Client: The target is a GYD domain-containing protein from an unclassified Burkholderia.

Target sequence: MPTFVRLTRLSPDAVKTPEKLAELEHRAVHRLQKTCGQIEWLHNFALMGRYHYLDIFTAPDLDTAFRISAGMRTLGHASVEVFPALEWKAFKALVASID

Starting minibinder sequence: HDDDGDGGGDDDEVERLLRKLFKFLRIMARESIDALRRIIAESDDPEEAEAARELLANMIENYVDTVRELSGENGLLHLEEEFADRFLRENN

Structure prediction before any mutation:
Amino acid sequence: MPTFVRLTRLSPDAVKTPEKLAELEHRAVHRLQKTCGQIEWLHNFALMGRYHYLDIFTAPDLDTAFRISAGMRTLGHASVEVFPALEWKAFKALVASID
Amino acid sequence: HDDDGDGGGDDDEVERLLRKLFKFLRIMARESIDALRRIIAESDDPEEAEAARELLANMIENYVDTVRELSGENGLLHLEEEFADRFLRENN
């Protein structure tokens, strides 16, 4: 299954208000319950930089990867970016094959 | 050992590599846009569809910004029209 990287940045508003963090957690759990059988989480990291969460996971396709990430973005106080990811060796092979 | 300028300069090789990279990134961006368009068209959840529209805009912006930054950094500004400006027109 393809691998994806997800970067999440919480807004300043989200980190100031404990009840908003609890709401984000509740909504995230609910969306995971909708898709939990389709996703394999490889890594879940907290980050000490401009992004706050790094998730590395597999999903069957781009549609699934984006759907699970769209829920986090709509919680109102987080921005999310999702990237298909390749092992470095596989990436080099694909670039070499493109005319 | 390359001791002649006649075999093509370093600028020609940089342009060739950037063209390959921009073509690869374009393929990945187009596939991501197509998936996001399906979500927008098919979702019964207005929040999901709105988030997909935001992700779509970010995908377009990320590709365009990458092309413009790398082209400008290497003095290859004609690549901006060929890859970034065209991509914007095709996906606006």

Consultant: Every structure and binding effect discussed here is a computed prediction, and none is a laboratory measurement.

Client: The first step on the binder is S32T/N62M. How does it fare?

Consultant: It is predicted to be tolerated, with no real change. Thr32 adds a methyl group in helix 1, and Met62 replaces a polar amide in helix 2. Neither version can be placed reliably on the target, so the starting design remains the template, the best so far on which each step builds.

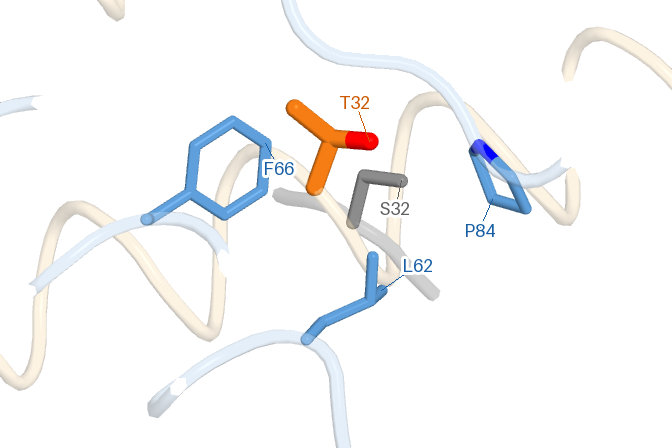
Binder swap S32T, with the old side chain in gray, the new one in orange, and target Leu62, Phe66 and Pro84 in blue. Throughout, dashed lines are the polar contacts of just the one model drawn; the description keeps to bonds found in a majority of the models.

Client: What about A35W/R38H, both in helix 1?

Consultant: That pair is predicted to be damaging and is dropped. It puts a bulky indole where a methyl was and gives up arginine's dependable positive charge. With the binding geometry uncertain before and after, no contact explains the result.

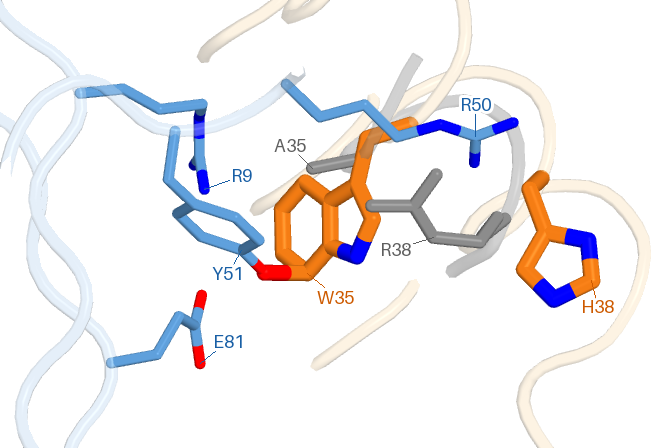
A35W/R38H, with the old binder laid onto the new pose, beside target Arg9, Arg50, Tyr51 and Glu81.

Client: And F24E/A35V?

Consultant: The prediction is damaging here too. Helix 1 trades an aromatic ring for an acid and gains a beta-branched valine, which helices generally accommodate less well than alanine. There is still no trustworthy interface to interpret, and the template stays.

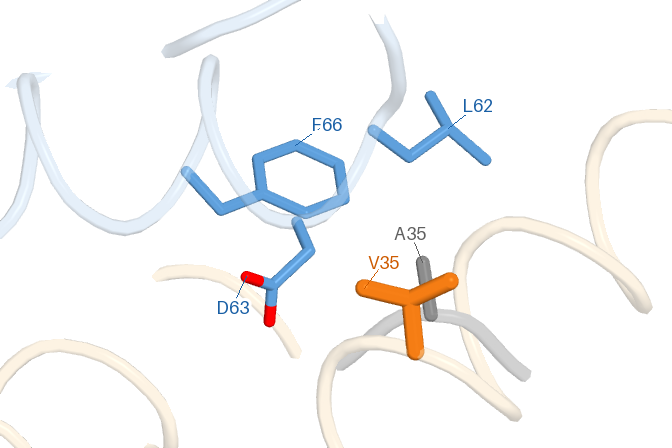
A35V beside target Leu62, Asp63 and Phe66.

Client: How does A35K/L36K do?

Consultant: It is predicted to be damaging, so it is discarded. Neighboring nonpolar residues in helix 1 become long, positively charged ones. These would be costly to bury, though the binder's position is too uncertain to confirm that explanation.

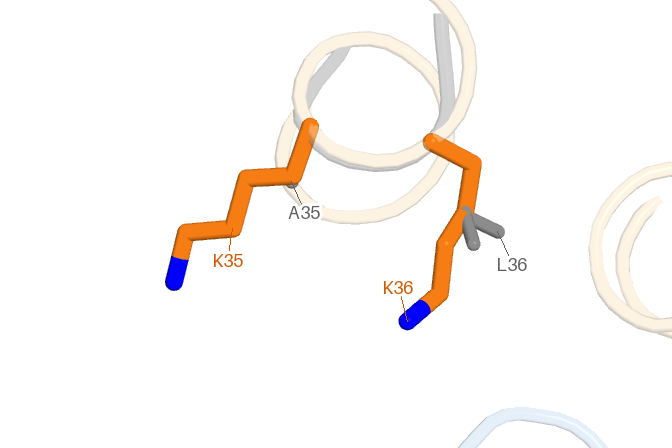
A35K/L36K, with the old binder laid onto the new pose and no target residue close enough to be drawn.

Client: What comes of E31V/E54V?

Consultant: Another step predicted to be damaging. Helices 1 and 2 each lose a negative charge and gain a branched hydrocarbon. The binder still has no settled placement, leaving the cause open, and both glutamates stay.

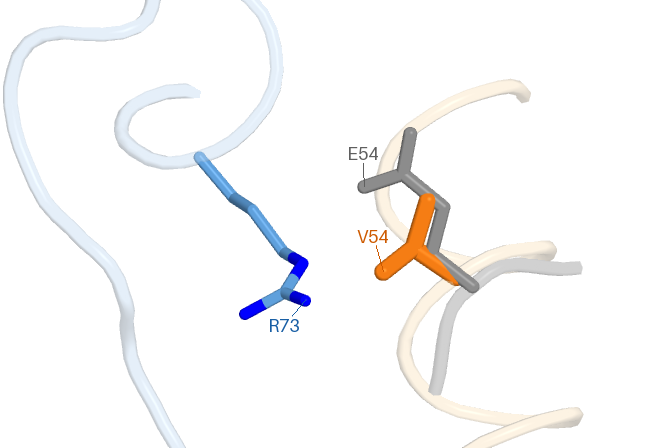
E54V next to target Arg73.

Client: Next is E31Q/L55M.

Consultant: This is predicted to be advantageous, and it becomes the template. The binder now takes a well-defined position. Its Met55, in helix 2, rests against target Phe66, Ser69 and Ala70, while its Gln31 only grazes target Leu62. Flexible, unbranched methionine may fit that largely nonpolar patch better than leucine, but removing the charge at binder position 31 could also contribute.

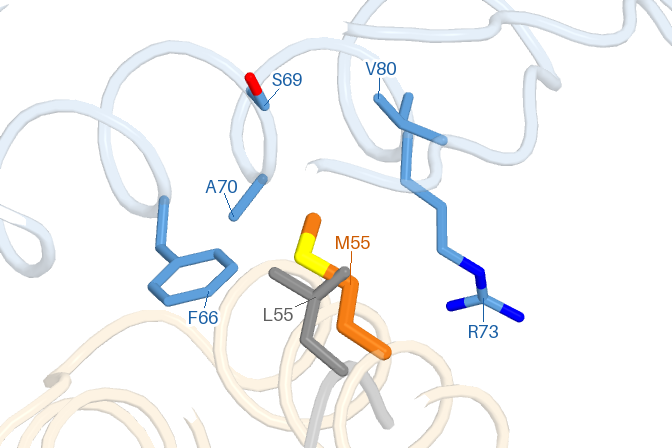
L55M among target Phe66, Ser69, Ala70, Arg73 and Val80.

Client: On that template, what does A35S/E54D do?

Consultant: It is predicted to be tolerated, without a gain, so the template is unchanged. Binder Ala35 sits against target Leu62, Asp63 and Phe66; serine keeps the nonpolar contacts and hydrogen bonds to Asp63. The binder's shorter Asp54 retains the salt bridge to target Arg73 but no longer lies against it.

Elsewhere, binder Glu50 replaces Glu47 in pairing with that arginine, binder Ile39 leaves target Phe66, and binder Glu42 loses its bridge to target Arg67. The gains and losses may cancel.

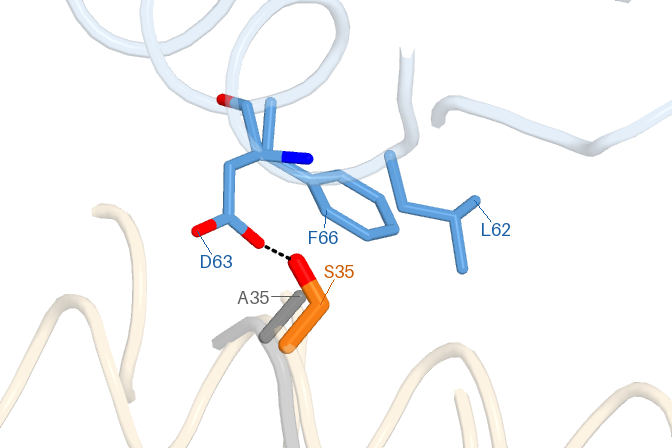
A35S with target Leu62, Asp63 and Phe66.

Client: What happens with F24H/A35L?

Consultant: The pair is predicted to be severely damaging and is rejected. In the template, binder Phe24 nestles among target Leu86, Phe91, Leu94, Val95 and Ile98. Histidine is more polar than that patch would seem to favor, and leucine may crowd the space around binder position 35. The variant loses its defined placement, and either swap could be responsible.

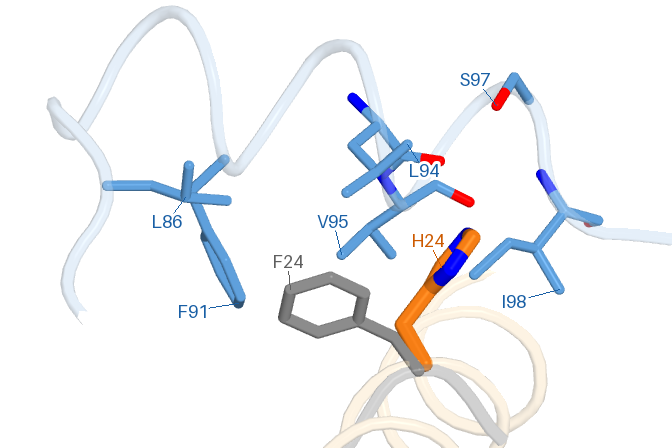
F24H, with the variant laid onto the earlier design's pose, near target Leu86, Phe91, Leu94, Val95 and Ile98.

Client: And Q31L/E42T?

Consultant: These are predicted to be tolerated, leaving things about level, and are not carried forward. Binder Leu31 brushes target Leu62 just as glutamine does. At binder position 42, a salt bridge to target Arg67 becomes a hydrogen bond, which suggests that this charge pair is dispensable.

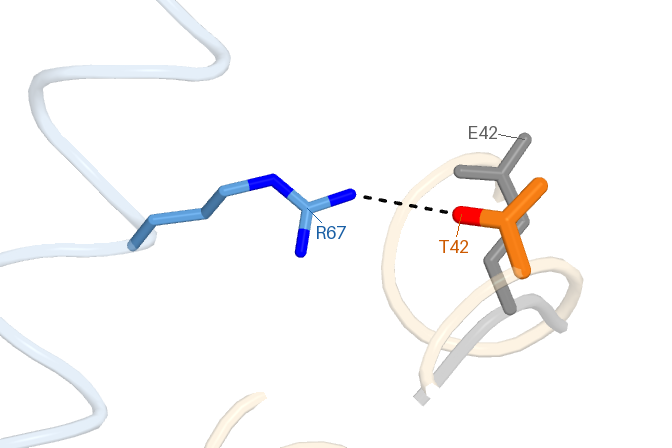
E42T beside target Arg67.

Client: How about K23R/M55I?

Consultant: Conservative as they look, these swaps are predicted to be damaging, and the template stands. Binder Lys23 lies along target Ile98 and hydrogen bonds to the backbone of target Asp99, while binder Met55 meets target Phe66, Ser69 and Ala70. The variant can no longer be positioned reliably. Branched isoleucine may fit poorly where methionine bends into place, although arginine's larger head group could also matter.

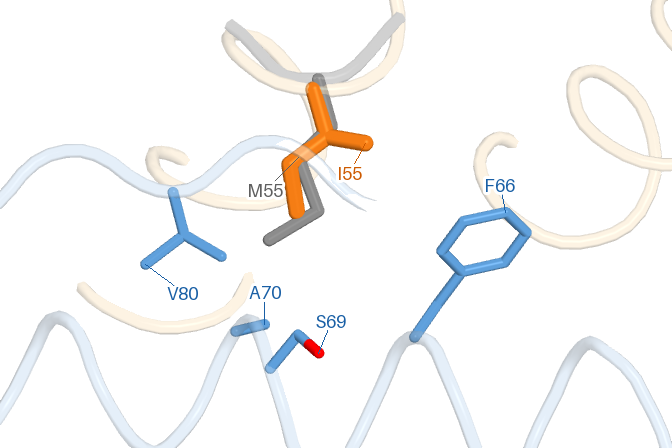
M55I with target Phe66, Ser69, Ala70 and Val80.

Client: What is the verdict on F24I/I39L?

Consultant: Advantageous, by the prediction, and both swaps enter the template. Binder Ile24 keeps target Phe91, Leu94, Val95 and Ile98 but gives up Leu86. Binder Leu39 touches target Phe66 and Arg67, as isoleucine did, and binder Glu47 loses its salt bridge to target Arg73. The contacts alone don't explain the gain, but position 24 evidently works without an aromatic ring.

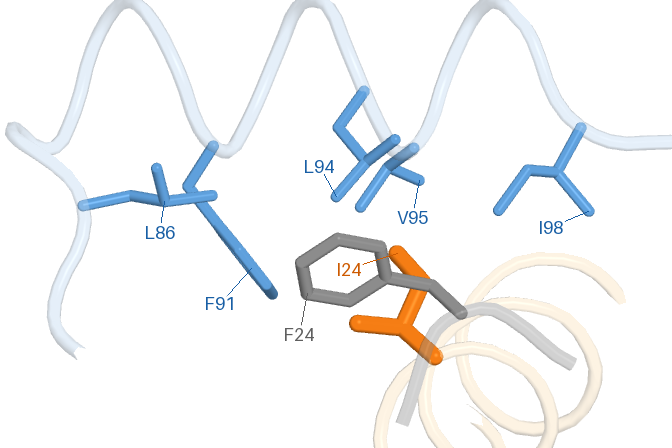
F24I among target Leu86, Phe91, Leu94, Val95 and Ile98.

Client: Then comes S32D/M55Q.

Consultant: That step is predicted to be highly damaging and is not kept. Binder Ser32 and Met55 both lean on target Phe66, with Met55 also reaching target Ala70; after the swaps, no dependable arrangement remains. A charged aspartate and a polar amide would probably pay heavily for shedding water beside that ring, though their effects can't be separated.

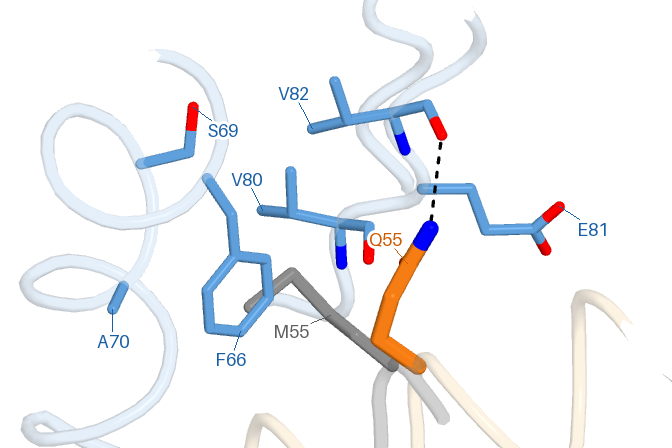
M55Q near target Phe66, Ser69, Ala70, Val80, Glu81 and Val82.

Client: What does L39M/E47Y give?

Consultant: It is predicted to be damaging, so the template holds. Binder Met39 meets target Phe66 and Arg67 as leucine does, and binder Tyr47, in helix 2, meets target Thr74 as glutamate does. With the partners unchanged, the contacts offer no clear reason.

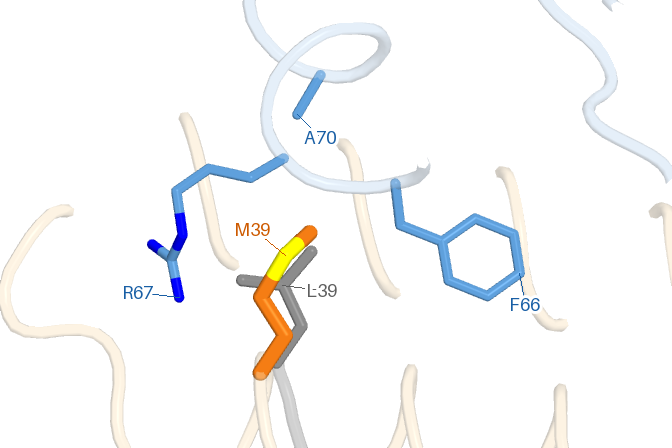
L39M beside target Phe66, Arg67 and Ala70.

Client: And M28E/L39V?

Consultant: The prediction has this pair as tolerated, about even with the template, which stays. Binder Met28 rests on target Pro84, whereas glutamate hardly reaches it. The binder's smaller Val39 keeps target Arg67 but lets go of Phe66. Why the thinner contact costs so little is unclear.

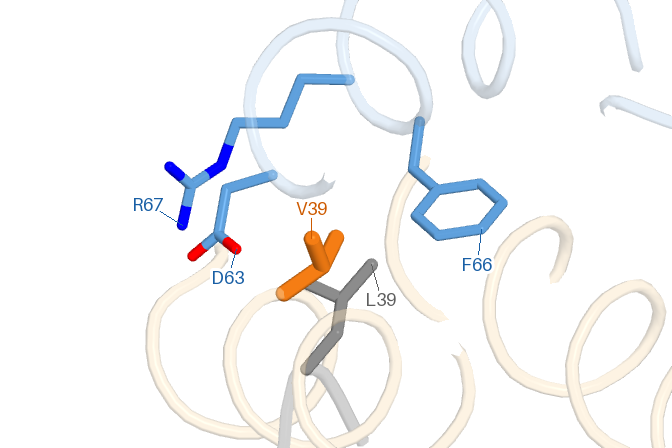
L39V with target Asp63, Phe66 and Arg67.

Client: How does M28Y/E80R turn out?

Consultant: It is predicted to be advantageous and gives a new template. Binder Tyr28 keeps the contact with target Pro84 and extends to Leu86, plausibly because its broad ring covers more nonpolar surface. Binder position 80, in helix 3, has no lasting target contact before or after. That makes tyrosine the easier explanation, but the charge reversal could act indirectly.

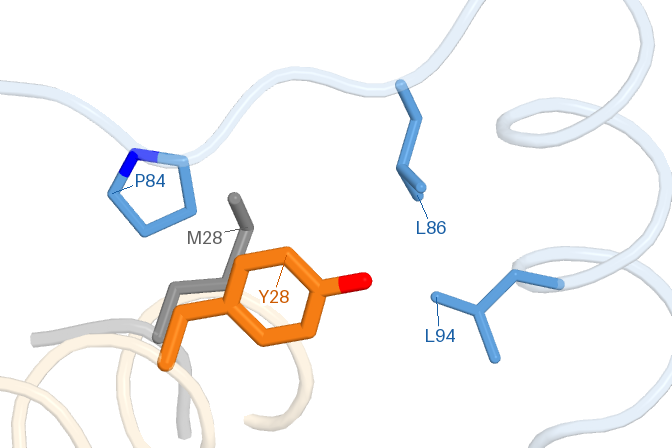
M28Y beside target Pro84, Leu86 and Leu94.

Client: What about M59I/G72R, in helix 2?

Consultant: Together they are predicted to be advantageous, and both are kept. Binder Ile59 contacts target Phe66 as methionine did, perhaps with less flexibility to lose. Binder position 72 has no persistent partner on the target either way, though replacing glycine may steady the helix. The contacts don't reveal which swap matters.

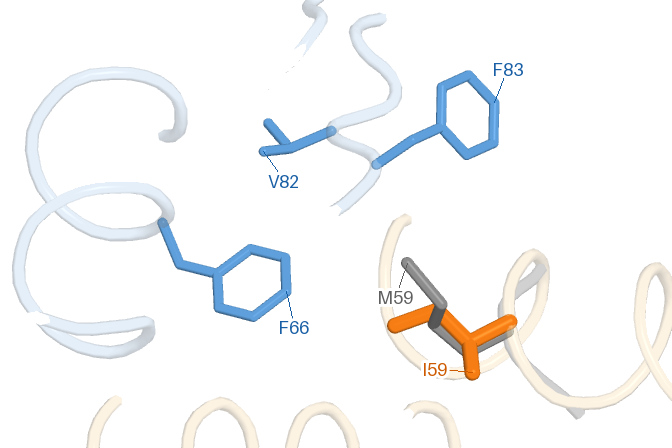
M59I near target Phe66, Val82 and Phe83.

Client: Which design is best overall?

Consultant: That latest template, which is predicted to be far better than the start. It carries F24I/M28Y/E31Q/I39L/L55M/M59I/G72R/E80R.

Its sequence is: HDDDGDGGGDDDEVERLLRKLFKILRIYARQSIDALRRLIAESDDPEEAEAAREMLANIIENYVDTVRELSRENGLLHLREEFADRFLRENN

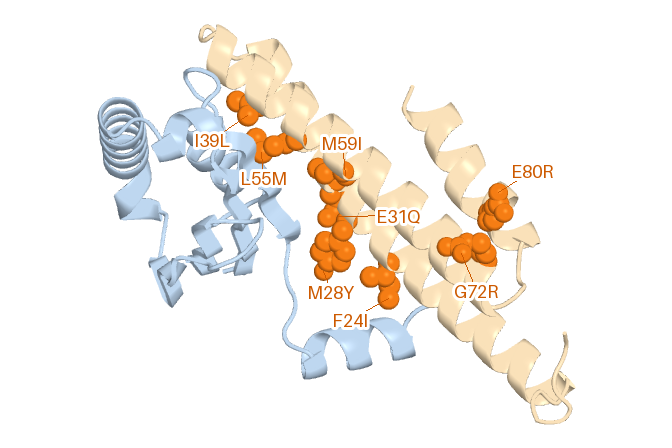
The whole final complex, with the target in pale blue, the binder in pale orange, and side chains that differ from the start as orange spheres.

Client: So what does this target want from a binder?

Consultant: The predictions favor nonpolar cover over two regions. One centers on target Phe66, surrounded by binder Ser32, Ala35, Leu36 and Leu39 from helix 1 and Met55 and Ile59 from helix 2. The favored pattern is small and uncharged at 32 and 35, aliphatic at 36, 39 and 59, and methionine at 55.

The other region runs from target Pro84 and Leu86, under binder Tyr28, to target Phe91, Leu94, Val95 and Ile98, under binder Ile24. It appears to suit an aromatic ring at 28 and a hydrophobic side chain at 24, supported by binder Lys20, Leu21 and Lys23.

Around these regions, the modelled interface matches polar partners. Binder Arg38 pairs with target Asp63, binder Asp45 and Glu48 with target Arg31, and binder Glu54 with target Arg73, while binder Asn62 hydrogen bonds to target Glu81.

On the binder, the predictions argue against anything larger than serine at 35, polar residues at 24, charges at 32 or 36, and isoleucine or glutamine in place of Met55. Since the swaps come in pairs, each of these preferences is an inference.